Researcher: The target is Filamentation induced by cAMP protein Fic-like C-terminal domain-containing protein, from Eubacteriales: MLSQIDKSLDDISIQVSESDAYISEAIKKLLEVMEYDIPYTSKILMEKLGLKSKEGFRRNYLRPAIDMNLICMTIPDKPNSRNQRYVKV

The starting nanobody, numbered sequentially along its chain, is: QVQLVESGGGLVQAGGSLRLSCAVSGRTRGLTVTGWFRQAPGKEREFVAGIYKPTDTTYVADSAKGRFTISRDNAKNSVYLQMDSLKPEDTALYYCAAGRFPSRPISDVWGDMDYWGQGTQVTVSS

Here is the predicted structure of the unmutated complex.
Amino acid sequence: MLSQIDKSLDDISIQVSESDAYISEAIKKLLEVMEYDIPYTSKILMEKLGLKSKEGFRRNYLRPAIDMNLICMTIPDKPNSRNQRYVKV
Amino acid sequence: QVQLVESGGGLVQAGGSLRLSCAVSGRTRGLTVTGWFRQAPGKEREFVAGIYKPTDTTYVADSAKGRFTISRDNAKNSVYLQMDSLKPEDTALYYCAAGRFPSRPISDVWGDMDYWGQGTQVTVSS
Repeated sequence: MLSQIDKSLDDISIQVSESDAYISEAIKKLLEVMEYDIPYTSKILMEKLGLKSKEGFRRNYLRPAIDMNLICMTIPDKPNSRNQRYVKV
Repeated sequence: QVQLVESGGGLVQAGGSLRLSCAVSGRTRGLTVTGWFRQAPGKEREFVAGIYKPTDTTYVADSAKGRFTISRDNAKNSVYLQMDSLKPEDTALYYCAAGRFPSRPISDVWGDMDYWGQGTQVTVSS
């Protein structure tokens, strides 16, 4: 399952430029279920996306979106906090 | 392109107060941190105070704790630094800066801000 998601991301060209960025389908789906400036838990986001694997969600959705500055953590100094929420920015 | 314009600097006696303003304009989506920095002559620029916008969490350098307060007005896209109990050692050029906050500790972010204002001078006489 994770390898298929990773392979799909490999097929998409991603650029660092904000105006010209190509965003993976996983990231697009994540952004579509989030409203700007609203904090969401991992549980709620995974439910909205129909995902069951926390590791798959972190690897293919969460981490890439954070690295592209499309979403951010509410508790950035404790990335693994159980109280962590994510905000579309 | 993003523009930051500081205002509110000036000359004030020790023990006095000043309020600095930073108006942020342009393509600001994705800028999650705004901070105040200062540079006295012959010294390196240092962090004074910052705000993490998604939670309005504030950070204040030890030299300014209890005396300086950072706040923001989302509707005006502005950030403020209220400076009370000013001391001569607070004399410096004060800069507003804005940046992104990817997955890394907040302490690293203050050293890597993306956009800077031109600064506003604060001079505290004894």

Modeller: All structures and binding effects here are predicted by a model, not measured in a laboratory.

Researcher: What does Y52W do? In the binder's CDR2, Y52 hydrogen-bonds to the backbone of target M73 and rests against M73, T74 and P76.

Modeller: It is inferior by the score, so the starting design remains the baseline. Tryptophan lies against target C72 and P76 and bonds to the T74 backbone instead, while binder R100 loses target N69. The larger ring probably needs a different seating.

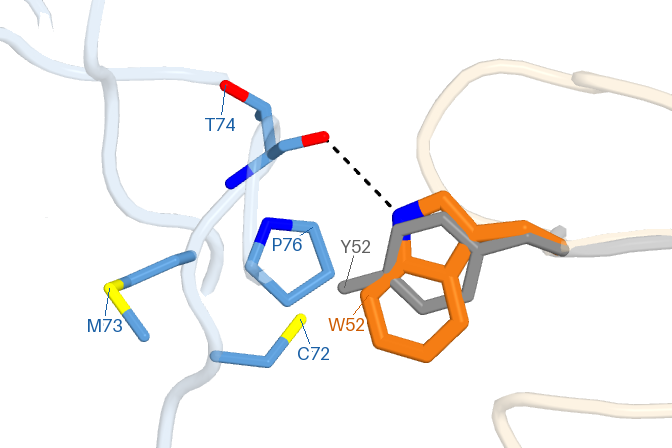
Y52W beside target C72, M73, T74 and P76, with the old side chain gray, the new one orange and target residues blue. Only one of the repeated predictions is pictured each time, with dashes for its possible hydrogen bonds; only those that persist from model to model count as bonds in the text.

Researcher: And Y52K, replacing that same tyrosine?

Modeller: The design is far inferior by the score. It has no reliable placement on the target, but a flexible, charged lysine seems a poor substitute for a flat ring with a hydroxyl.

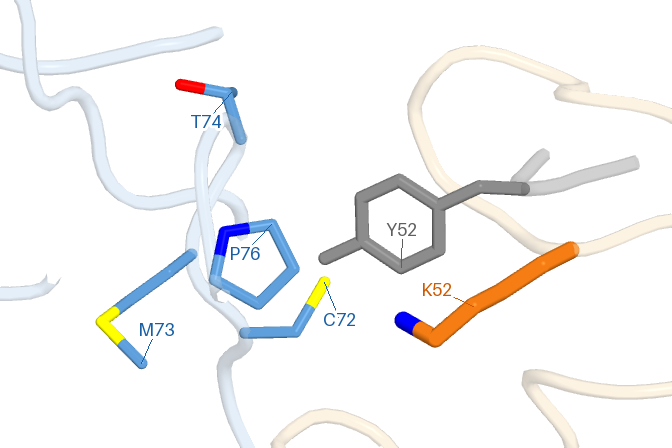
Y52K with target C72, M73, T74 and P76.

Researcher: What about R29L with T32W in CDR1? R29 meets target Y36 and V89 and forms a salt bridge with D37, and T32 also meets target V89.

Modeller: That pair is far inferior to the baseline, and its position is uncertain. Lost charge or added bulk could be responsible.

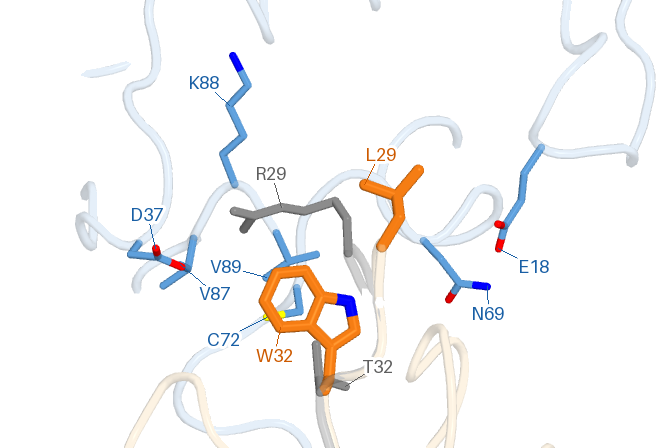
R29L and T32W near target D37, C72 and V89.

Researcher: How does R29L fare alone?

Modeller: It too is far inferior by the score, so this edit suffices for a large drop. The new contacts are unclear, though leucine cannot make the salt bridge to target D37, which may matter here.

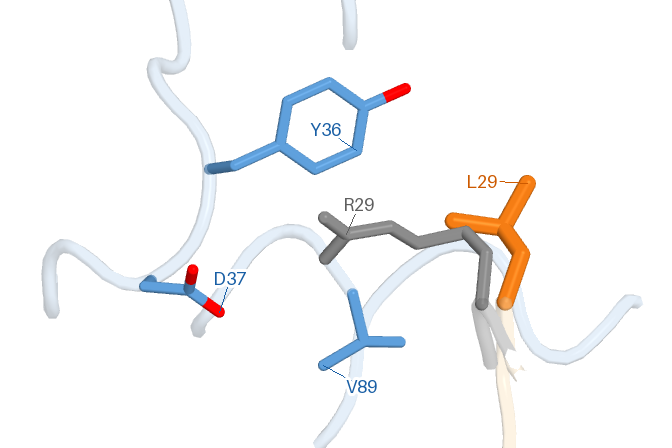
R29L with target Y36, D37 and V89.

Researcher: G30 in CDR1 only grazes target N69 and V89. What happens with G30F?

Modeller: The result is inferior by the score, with no dependable arrangement of the complex. The loop may need glycine's small size or backbone freedom.

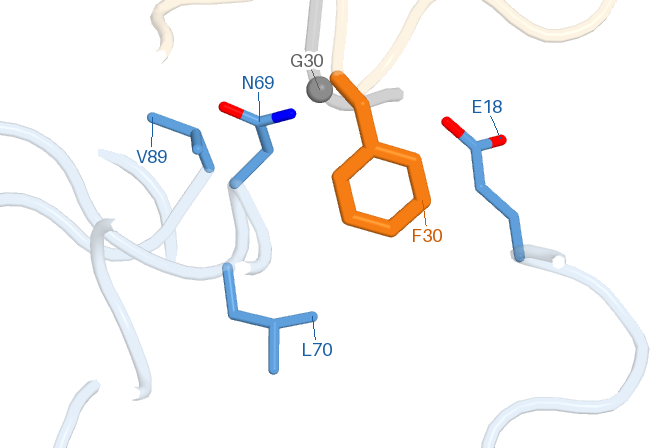
G30F near target N69, L70 and V89.

Researcher: And T55L with Y59P in CDR2? T55 sits against target T74, while Y59 brushes target D77.

Modeller: By the score, this design is far inferior. Its contacts are unresolved. Proline could distort the binder's backbone, or leucine could fit poorly beside target T74, and the two effects cannot be separated.

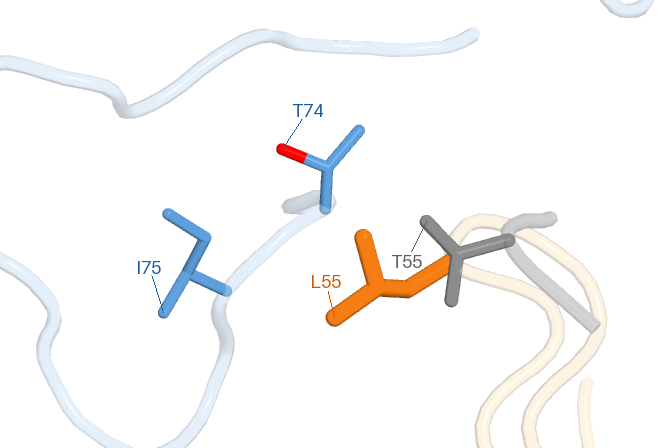
T55L beside target T74 and I75.

Researcher: What does Y52V do to the tyrosine site along target M73, T74 and P76?

Modeller: Valine proves far inferior, and no trustworthy complex emerges. Taken with tryptophan and lysine, it suggests that the site prefers tyrosine's particular combination of reach, ring and hydroxyl.

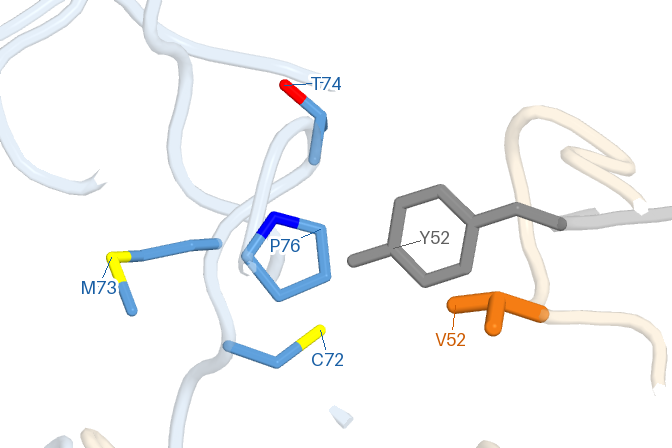
Y52V with target C72, M73, T74 and P76.

Researcher: How about T32G with P102L? T32 leans on target V89, and P102 in CDR3 lightly touches target I66 and N69.

Modeller: Together they are inferior by the score. The placement is too uncertain for contacts to explain why, although both edits could loosen their loops.

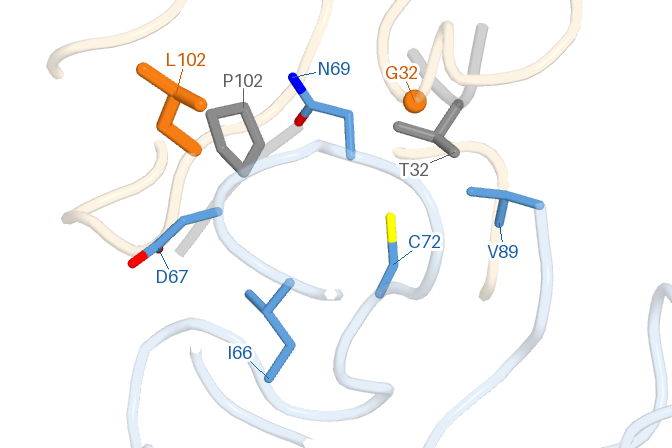
T32G and P102L with target I66, N69, C72 and V89.

Researcher: And R29I with S103Y? R29 pairs with target D37, and S103 in CDR3 hydrogen-bonds to target D67.

Modeller: This comes out far inferior, without a settled position. Isoleucine removes the positive charge just as leucine does, and tyrosine may add crowding, but neither edit is isolated.

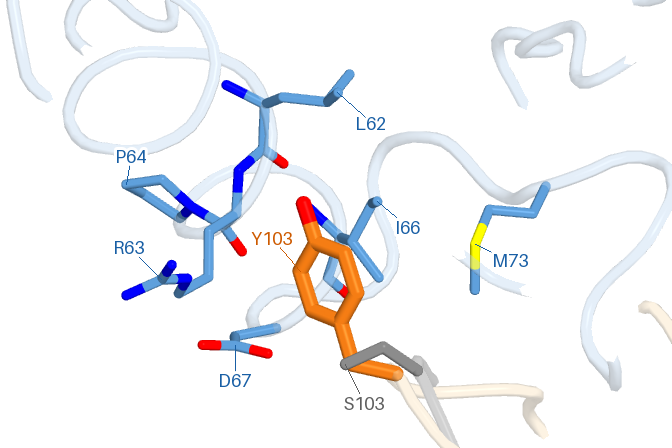
S103Y near target R63, I66, D67 and M73.

Researcher: What of T32D with S103R, at the positions touching target V89 and D67?

Modeller: They are far inferior by the score, and the model cannot place the binder reliably. Aspartate may be unwelcome beside a nonpolar valine, and arginine may be too long despite a charge that complements target D67.

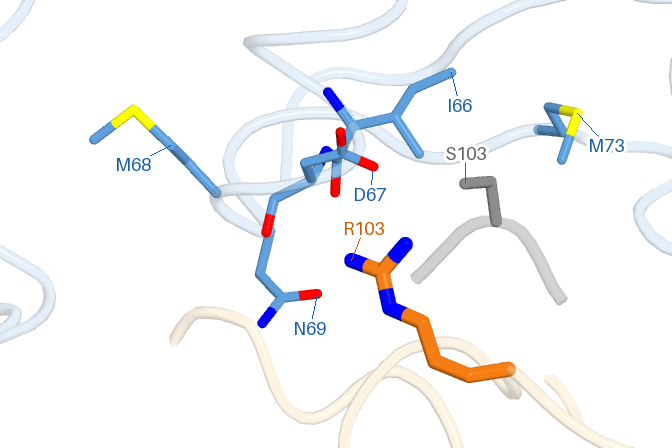
S103R near target I66, D67, N69 and M73.

Researcher: P54 in CDR2 rests on target C72, and R104 in CDR3 skims target P76. What do P54E and R104K do?

Modeller: They make the design far inferior, with its contacts in doubt. Lysine keeps the charge, so putting glutamate against a largely nonpolar patch is the likelier cause, though that is unproven.

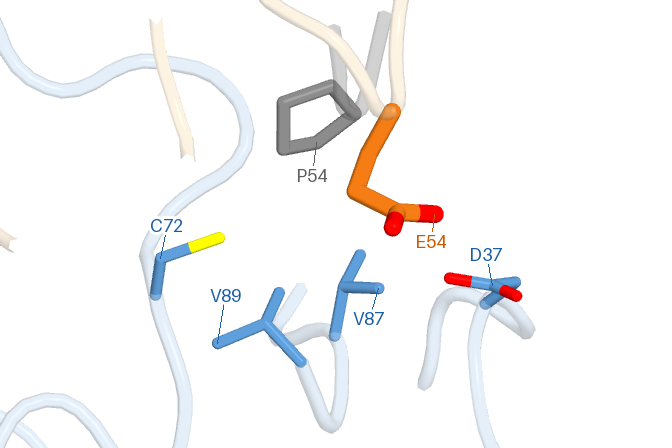
P54E near target C72, V87 and V89.

Researcher: And G30S with P54A, changing the glycine near target V89 and the proline on target C72?

Modeller: Again the outcome is far inferior by the score, with no clear binding arrangement. Glycine permits unusual backbone angles and proline restricts them, so either edit might reshape a loop.

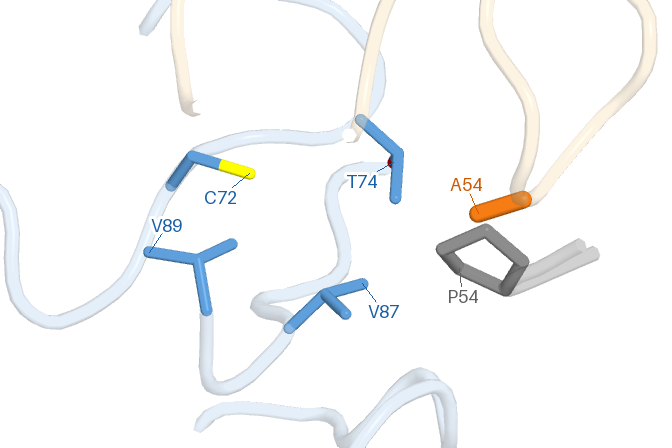
P54A with target C72, T74, V87 and V89.

Researcher: What about R100H with P102S in CDR3? R100 lies against target N69, and P102 grazes target I66 and N69.

Modeller: The design is about level by the score, so the baseline is still the starting sequence. Both new residues only brush target N69, which suggests that neither original side chain is essential.

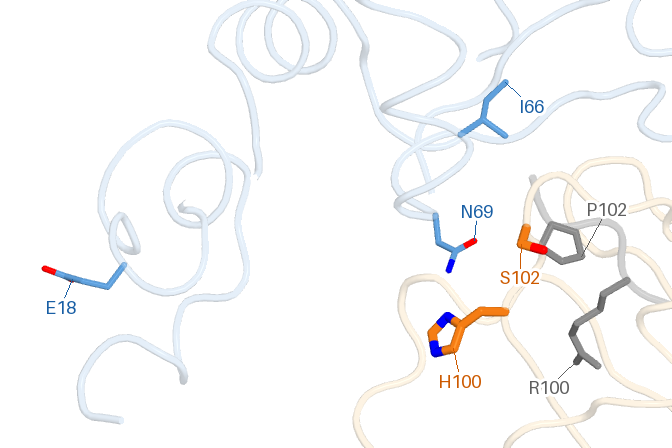
R100H and P102S with target E18, I66 and N69.

Researcher: How do T32S and S103A fare, given that T32 meets target V89 and S103 bonds to target D67?

Modeller: The pair is superior by the score and becomes the baseline. S32 just reaches target C72, and A103 gives up the hydrogen bond and grazes target I66. Binder P54 gains target V87, while Y52 loses its packing against target M73 and I106 its packing against target D77. Smaller side chains may let the interface settle differently, but neither edit can take sole credit.

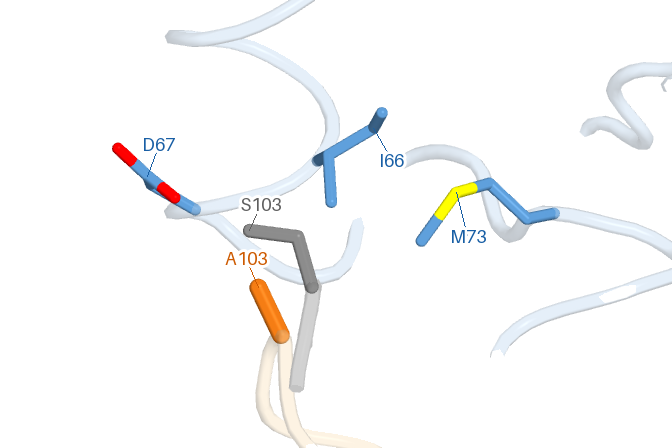
S103A beside target I66, D67 and M73.

Researcher: On that baseline, what does P102G do? The proline has only a slight contact with target N69.

Modeller: The score is essentially unchanged, and the edit is not kept. Glycine makes the same faint contact, so the proline ring probably contributes little.

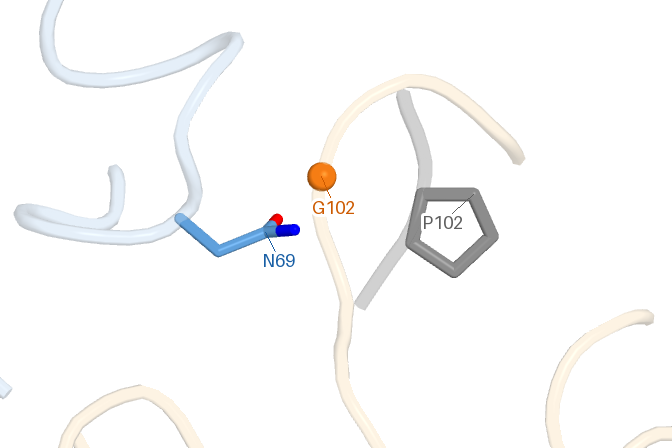
P102G beside target N69.

Researcher: And R100Y, where arginine lies against target N69?

Modeller: It is superior by the score and joins the baseline. Tyrosine keeps the same partner, so the contacts alone do not explain the gain. A flat ring may cover the asparagine's amide better than a flexible arginine does.

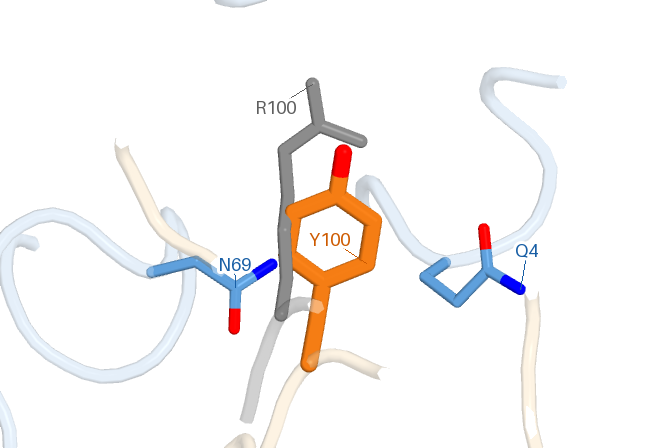
R100Y with target Q4 and N69.

Researcher: What about P102V with A103V? P102 skims target N69, and A103 skims target I66 and M73.

Modeller: This design is inferior to the baseline. V102 holds no consistent contact, and V103 touches the same residues as lightly as alanine. Branched side chains may constrain the loop without adding useful packing.

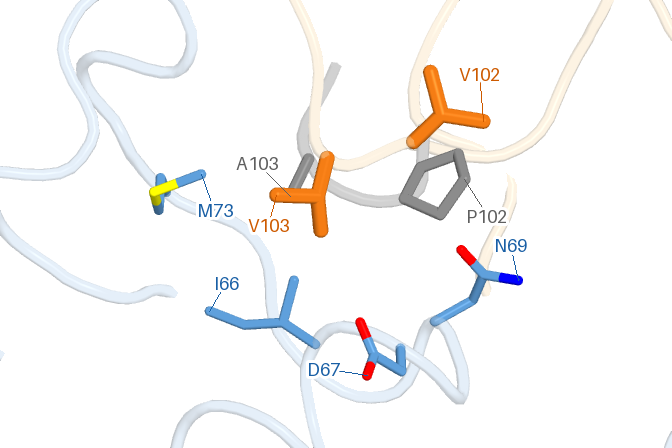
P102V and A103V with target I66, D67, N69 and M73.

Researcher: And P102K with P105F? These CDR3 prolines lightly touch target N69 and D77, respectively.

Modeller: By the score the design is far superior, and both edits carry forward. F105 lies against target D77, K102 has no stable partner, and binder framework residue N74 gains a hydrogen bond to target D37. The added ring surface is a plausible cause, but lysine's charge or the removal of the prolines could also contribute.

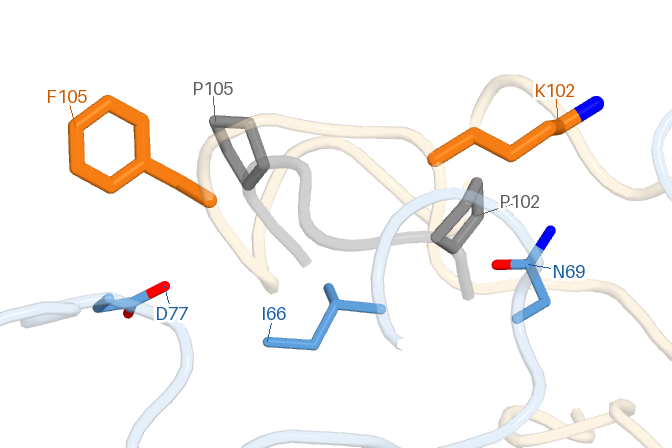
P102K and P105F with target I66, N69 and D77.

Researcher: What do G30F and S32M do? G30 now shares a backbone-to-backbone hydrogen bond with target V89, and S32 grazes target C72.

Modeller: They are far inferior by the score, so the baseline stands. The binder shifts, with F30 against target I12, Q15 and V89, and M32 against target V89. Binder Y100 gains target Q15, and binder F101 gains target M73 and a hydrogen bond from its backbone to target N69. However, binder P54 loses target V87, and the hydrogen bonds from binder N74 and I106 to target D37 and D77 disappear. Extra bulk in CDR1 seems to displace the binder, costing more than the new contacts return.

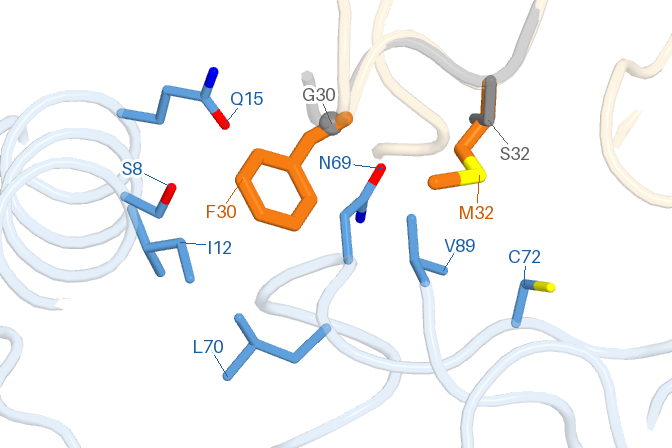
G30F and S32M with target I12, Q15, C72 and V89.

Researcher: Which design is best overall?

Modeller: The one carrying T32S, R100Y, P102K, S103A and P105F is far superior to the start by the score, and its interface is confidently predicted. Its sequence is: QVQLVESGGGLVQAGGSLRLSCAVSGRTRGLSVTGWFRQAPGKEREFVAGIYKPTDTTYVADSAKGRFTISRDNAKNSVYLQMDSLKPEDTALYYCAAGYFKARFISDVWGDMDYWGQGTQVTVSS

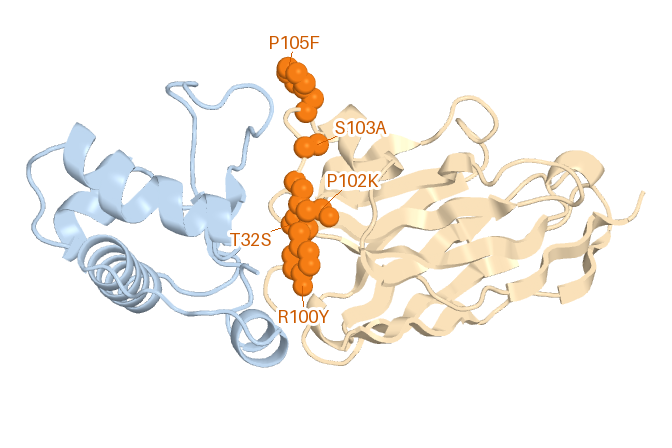
The final complex, with the target pale blue, the binder pale orange and side chains that differ from the start as orange spheres.

Researcher: What does this target want from a binder?

Modeller: In CDR2, the predictions favor Y52 bonding to the target's M73 backbone and covering P76, with binder P54 on target C72 and V87, and T55 on target T74. In CDR1, they favor R29 against target Y36, although its initial salt bridge is absent from the final model, along with G30 bonding to the target's V89 backbone and a small serine at 32.

In CDR3, they favor aromatic rings, with Y100, F101 and F105 against target N69, P76 and D77, respectively. Hydrogen bonds from the binder's I106 backbone to target D77, and from framework N74 to target D37, complete the interface. Binder position 102 appears tolerant, while 103 seems best kept small.

For predicted binding, avoid replacing binder Y52, putting an aliphatic residue at 29 or adding a large ring at 30. Replacing P54 and enlarging 32 or 103 also look unfavorable, though that evidence comes only from paired edits.